# Side-chain replacements in a nanobody against an ABC transporter protein

The target is a putative ABC transporter ATP-binding protein from Bacteroidota: MLLKIHNATLGYPQKEVLKNVSLELHTDKTTCILGKNGAGKTTLFKSVLGILPLLKGTISLDGKNIGEWNRRQFARAVAYVPQARSLPFPFTVFDVVLFGRTAHLSVFSSPRKKDRMIAEECLEKLQITYLKDRVFTQLSGGEQQMVIVARALAQQPSFLIMDEPTSSLDFGNQLKIINQVNKLKNDSLGILMATHSPDHAFMCEADVAVIHNGMIWKQGDSKEVITEEVLKDIYDVNVKICTASAESSRKICLPVLD

The starting binder is a nanobody (VHH): QLQLVESGGGLVQAGGSLRLSCTASGVVWVMGWFRQGPGKEREFVASISVLYGKLYYVDSVKGRFTISRDNAKNTLYLQMNSLKSEDTAVYYCAAATNLLILEYDHWGKGTRVTVSS

A model of the two together, with the target as the first chain:
Amino acid sequence: MLLKIHNATLGYPQKEVLKNVSLELHTDKTTCILGKNGAGKTTLFKSVLGILPLLKGTISLDGKNIGEWNRRQFARAVAYVPQARSLPFPFTVFDVVLFGRTAHLSVFSSPRKKDRMIAEECLEKLQITYLKDRVFTQLSGGEQQMVIVARALAQQPSFLIMDEPTSSLDFGNQLKIINQVNKLKNDSLGILMATHSPDHAFMCEADVAVIHNGMIWKQGDSKEVITEEVLKDIYDVNVKICTASAESSRKICLPVLD
Amino acid sequence: QLQLVESGGGLVQAGGSLRLSCTASGVVWVMGWFRQGPGKEREFVASISVLYGKLYYVDSVKGRFTISRDNAKNTLYLQMNSLKSEDTAVYYCAAATNLLILEYDHWGKGTRVTVSS
């Protein structure tokens, strides 16, 4: 399955946020969006989700404009993990994950045995079944984030859109999310992930699109796009990009301290 | 556009009862009640998952309030019994309608409940 953004202008009628955006997402690839806060990452995601109408250009899923898709059919193909925030839903973890089945139900149907089985399988896949009966609002931020990923997987999507899924998490929980992203890539799931961390893009061996100055400034393989100069330009920081070890081709960012 | 229309508020003495209703003009998958007392922030009261039928209550109203829904009328009810002066607030109906984002994205104008001692 292919999600294609073609020559799009994104934003609001009185404020263009991103211009001339072209990007292709494939069901066997991870794409990371890098950029400063406020650069337009959330606007891009709202546009891909069909929540924010385009000012110009097109977004298509398998050659069909997303505006022409039935909203339930689109919600079966594309799932969203929002940036972490407080959610006032004192539901059990199982009920939160089961909400991912909503797009597969008719308006007057209750979840069936199949839907409950899928929710259980998603908890098992993410190794969080032990949380099943816990109240979602009482979980840690890392646990909540995993439950939100499980909910998104319960939709059985072809594309997963993740808006800074590691923000506000400690180091250990960030790595747990990154490990799950890599496992999900092997399941032919297309992933679009916003991140502030160049290292997370390297860990995912992702394609990268850099948002800078109201446009996609650079895009390509993470090892080629994420350079010391690019990071200086977008974050105003000095880093050294090295290989992780003599036995690894994975790159890492080392800060240059005074 | 989805509209939420609340009714049933009023003045009642402590120990009394009121029934709030909220009619939705379109498809919703979670509905709930929130309240805002004088000088306080809006707080969760109760919710119902339309698709699953699961009910949730804040601890301070458990056993006194009952949330229910009439699917045919697309109407949410809050039966409030054994009312206390602390229950005095503007009560808001809220709905979650977006299949992609889990949030209460529509709100009613509210209905005032005053519990006199």

The site combines helices, loops and a strand. The target's P88, F89, P90 and F91 form a nonpolar loop, while D95, F99 and T102 lie in a helix followed by another loop, L105 to P111. Its L49, I51, F74, A75 and Y80 offer further hydrophobic surface.

Numbering is sequential along each chain, without an antibody scheme. All structures and effects on binding described here are computed rather than measured. Each variant is compared with the working design, the best one so far.

## 1. Y56W

Y56W is predicted to weaken binding. The binder's Y56 rests against the target's P90 and F91 and hydrogen-bonds to D95. Tryptophan keeps the nonpolar contacts but loses that bond, and the binder's W29 leaves the target's F99. The larger ring probably cannot make up for the missing hydroxyl.

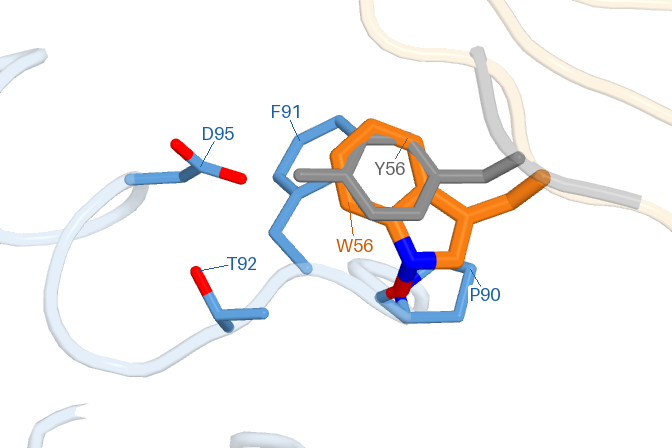
Y56W beside target P90, F91, T92 and D95, with the old side chain gray, the new one orange and target residues blue. Only one of the repeated predictions is pictured each time, with dashes for its possible hydrogen bonds; only those that persist from model to model count as bonds in the text.

## 2. Y56N

Y56N underperforms in silico. Asparagine cannot be placed reliably, so its contacts are uncertain. It can form hydrogen bonds, but is plausibly too small to cover the target's P90 and F91 as tyrosine does. Y56 stays.

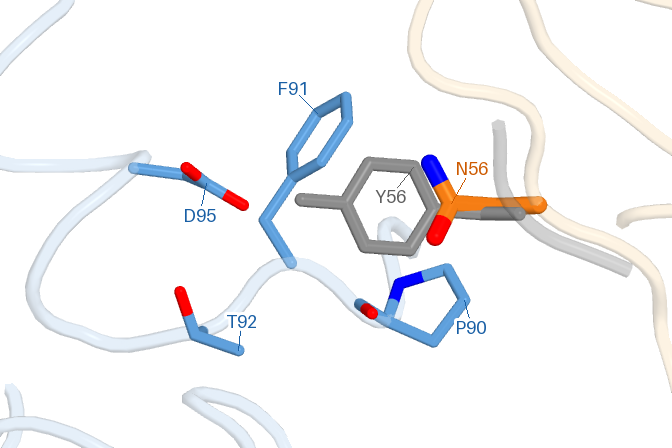
Y56N with target P90, F91, T92 and D95.

## 3. Y104M

The predicted effect of Y104M is negative. Both side chains touch the target's P88 and F89. Elsewhere, F89 gains the binder's F34 and F44 as partners but loses its L102, among other shifts. These mixed changes give no clear cause, although a flat ring may suit this loop better than a flexible chain.

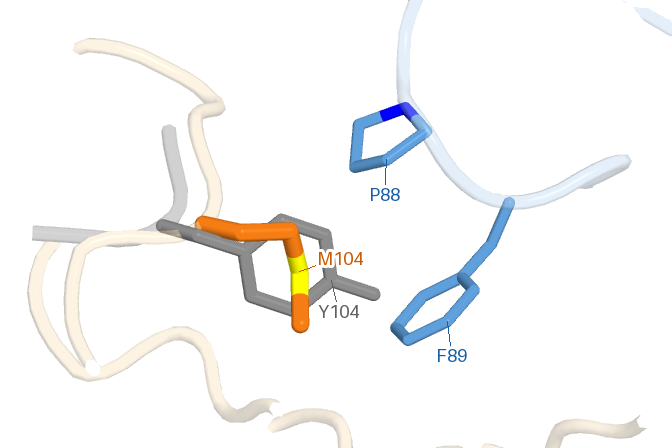
Y104M against target P88 and F89.

## 4. L102N

L102N comes out behind in the prediction. Leucine lies against the target's F89 and R151, whereas asparagine has no dependable modelled position. A polar amide is likely a poor match for a phenyl ring and the hydrocarbon stem of arginine.

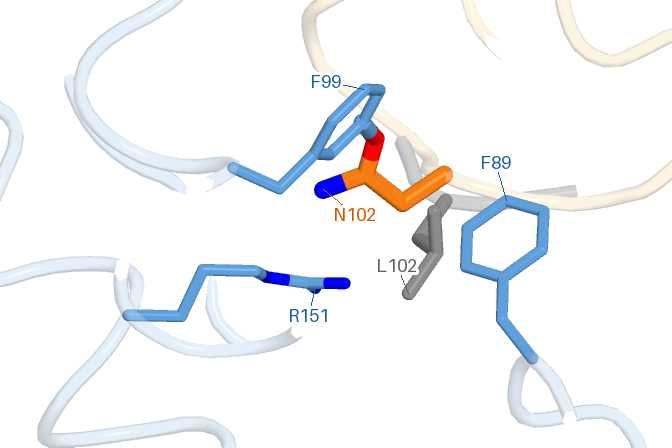
L102N among target F89, F99 and R151.

## 5. Y52L

Y52L is predicted to be neutral. Leucine preserves tyrosine's contacts with the target's D95, L98 and P111 and adds F99, while the binder's W29 and L99 give up some packing. An aromatic ring appears unnecessary at position 52. The starting sequence remains the working design.

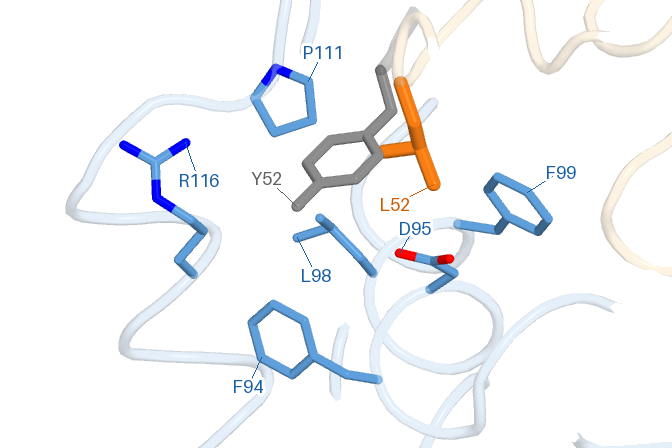
Y52L near target D95, L98, F99 and P111.

## 6. W29Y

W29Y is predicted to strengthen binding. Like tryptophan, tyrosine covers the target's F99 and T102, and it adds a hydrogen bond to R72. The smaller ring may fit this helical surface better, with its hydroxyl offering a polar partner to the arginine. Y29 enters the working design.

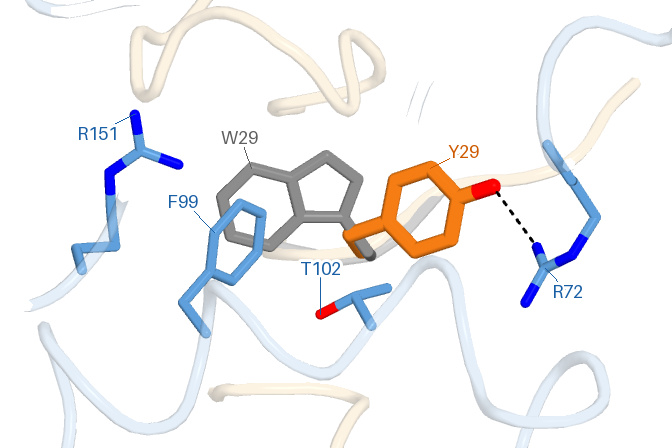
W29Y with target R72, F99, T102 and R151.

## 7. L51N

L51N comes out about level in the prediction. Leucine's contact with the target's T102 gives way to hydrogen bonds from asparagine to the target backbone at S106 and S109. The binder's Y52 also gains hydrogen bonds to T102, but its Y29 loses the bond to the target's R72. Gains and losses may cancel, and L51 stays.

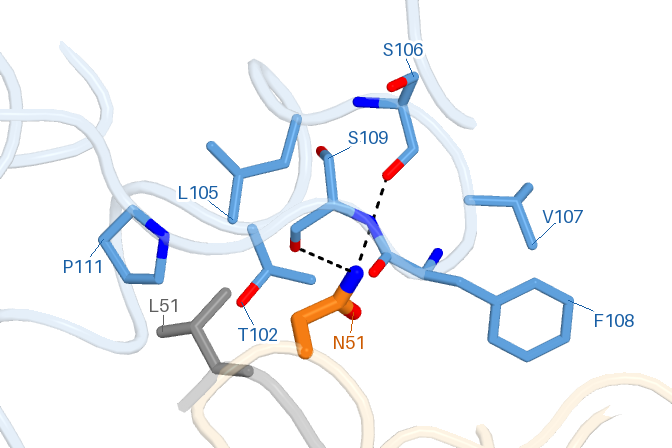
L51N beside target T102, L105, S106 and S109.

## 8. I101M

I101M is predicted to be deleterious. Either residue reaches the target's I51 and Y80, but with methionine the binder's L99 loses the target's R72 and A75, and the hydrogen bond from its Y29 disappears. The stiffer, branched isoleucine may hold this binder loop in a more favorable shape.

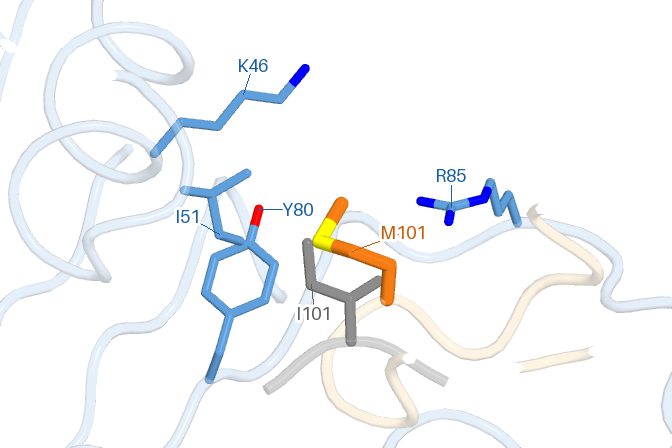
I101M among target K46, I51, Y80 and R85.

## 9. S47T

S47T outperforms the working design in silico. Serine only grazes the target's F91, whereas threonine sits against both P90 and F91. Its extra methyl group probably fills space beside this nonpolar loop. The binder's S49 and Y52 also gain contacts, although its K54 loses a salt bridge to the target's D95. T47 is carried forward with Y29.

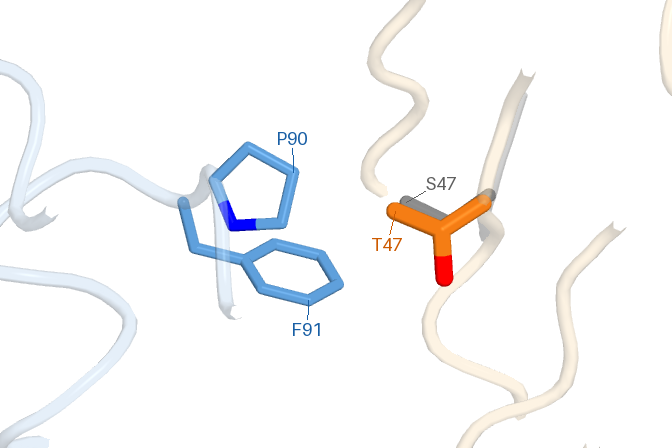
S47T against target P90 and F91.

## 10. L51N/Y52S

Together, L51N/Y52S are predicted to be beneficial. In the working design, L51 only brushes the target. Asparagine meets the target's L105, hydrogen-bonds to the backbone of S109, and uses its own backbone to bond with S110. At binder position 52, serine keeps contact with the target's P111 but gives up L98, F99, T102 and L105. The salt bridge from binder E103 to target R85 is also lost.

A smaller neighbor may let asparagine settle against the loop. However, L51N alone was neutral in the prediction before T47 was present, and Y52S is not tested alone, so neither can take the credit. Both join the working design.

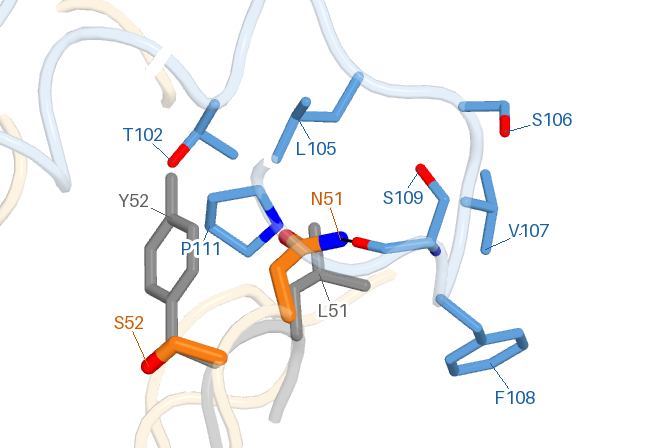
L51N/Y52S with target T102, L105, S109 and P111.

## 11. L99W/E103S

The predicted effect of L99W/E103S is strongly negative. Tryptophan trades leucine's contacts with the target's R72 and A75 for F99, G100 and Q155. Serine loses glutamate's contact with the target's S86 and scarcely reaches F89. Meanwhile, the binder's L100 leaves the hydrophobic patch of target L49, F74 and A75. The bulky indole may dislodge its neighbor, but the effects of the two replacements cannot be separated.

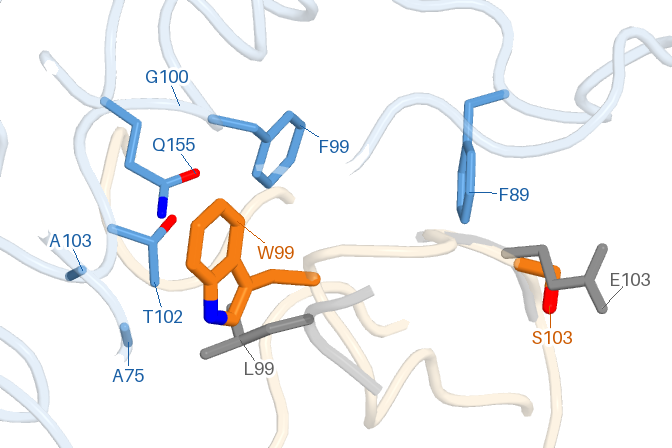
L99W/E103S near target A75, F89, F99, T102 and Q155, with the old binder laid onto the new pose.

## 12. Y29S

Y29S falls far behind in the prediction. Tyrosine lies across the target's F99 and T102, while serine only skims T102. The salt bridge from binder E103 to target R85 returns without rescuing the variant. Since serine also has a hydroxyl, and Y29 no longer bonds to the target's R72 in this working design, the lost ring is the likely cause.

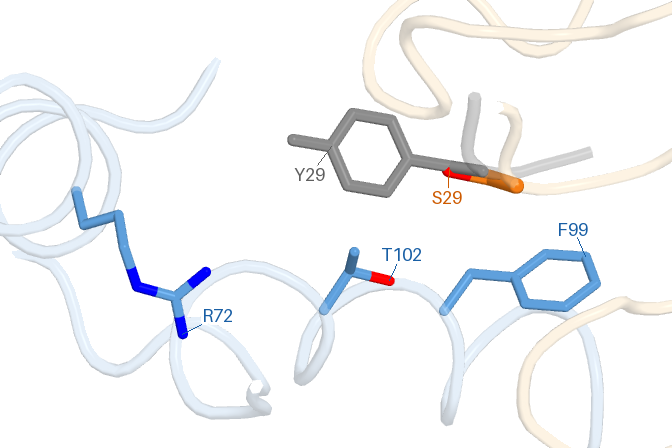
Y29S beside target R72, F99 and T102.

## 13. Y29W/Y56P

Y29W/Y56P is predicted to weaken binding greatly. Tryptophan keeps the target's T102 but exchanges F99 for R72 and V107; proline keeps the target's P90 but exchanges V135 for F91. The binder shifts, its N51 loses the hydrogen bonds to the target loop, and its S52 leaves P111. Variant 6 favors tyrosine at position 29, and proline may distort the backbone at 56, but the share due to each is unknown.

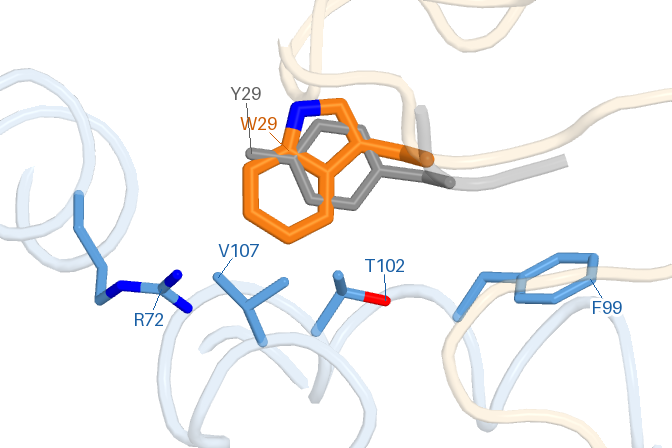
The Y29W replacement with target R72, F99, T102 and V107.

## 14. Y29G

In silico, Y29G underperforms by a wide margin. Glycine has no side chain to cover the target's F99 and T102 and makes no lasting contact. The pose changes, moving the binder's N51 from the target's L105, S109 and S110 to L98, F99 and T102. Together with Y29S, this suggests that a ring at position 29 is an important anchor.

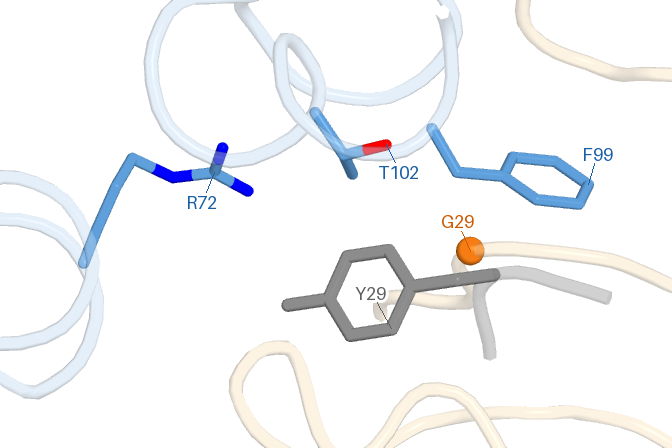
Y29G near target R72, F99 and T102.

## 15. L100F

L100F leaves predicted binding about unchanged. Phenylalanine occupies the same patch as leucine, the target's L49, F74 and A75, and its backbone gains a hydrogen bond to R151. The binder's L102 gains packing, while its L99 loses the target's A103. The patch seems to accept either hydrophobic residue, and L100 is retained.

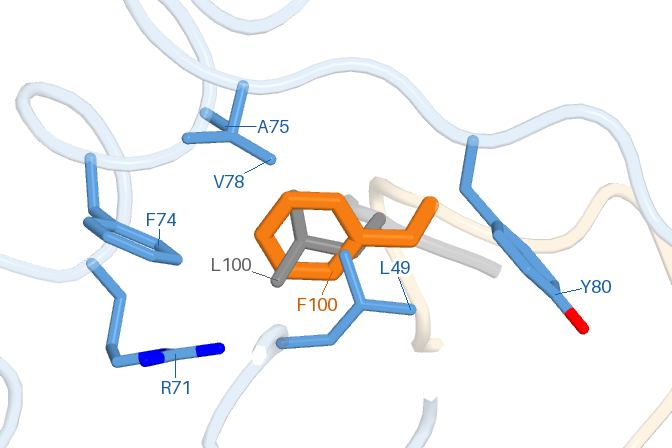
L100F among target L49, F74, A75, V78 and Y80.

## The final design

The best design of the series is variant 10: QLQLVESGGGLVQAGGSLRLSCTASGVVYVMGWFRQGPGKEREFVATISVNSGKLYYVDSVKGRFTISRDNAKNTLYLQMNSLKSEDTAVYYCAAATNLLILEYDHWGKGTRVTVSS

It carries W29Y/S47T/L51N/Y52S and comes out far ahead of the start in the prediction, with a confidently modelled interface.

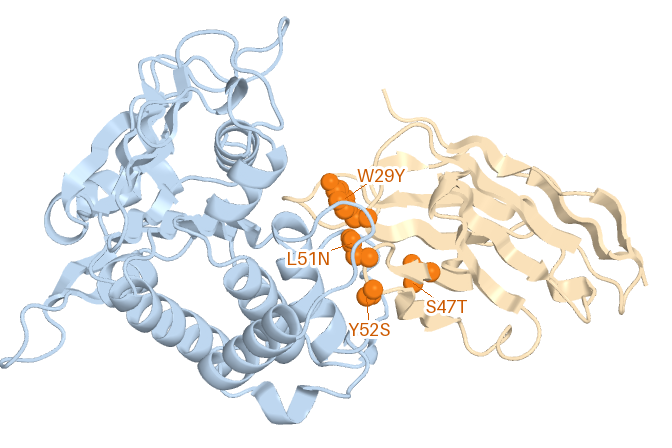
The final complex, with the target pale blue, the binder pale orange and side chains that differ from the start as orange spheres.

## What this target wants from a binder

The predictions favor a largely hydrophobic interface. Binder position 29 needs an aromatic ring over the target's F99 and T102, preferably tyrosine. Along the target's F89 to F91 loop, the preferred binder residues are threonine at 47 and tyrosine at 56 and 104. The binder's L99, L100, I101 and L102 supply further nonpolar packing, with phenylalanine tolerated at 100. The target's L105 to P111 loop suits a polar pairing: asparagine at binder position 51 for hydrogen bonding, together with a small serine at 52.

The predictions argue most strongly against serine or glycine at binder position 29 and against the combinations L99W/E103S and Y29W/Y56P. They also disfavor tryptophan or asparagine at 56, asparagine at 102, and methionine at 101 or 104, even though methionine reaches the same target residues as the side chains it replaces.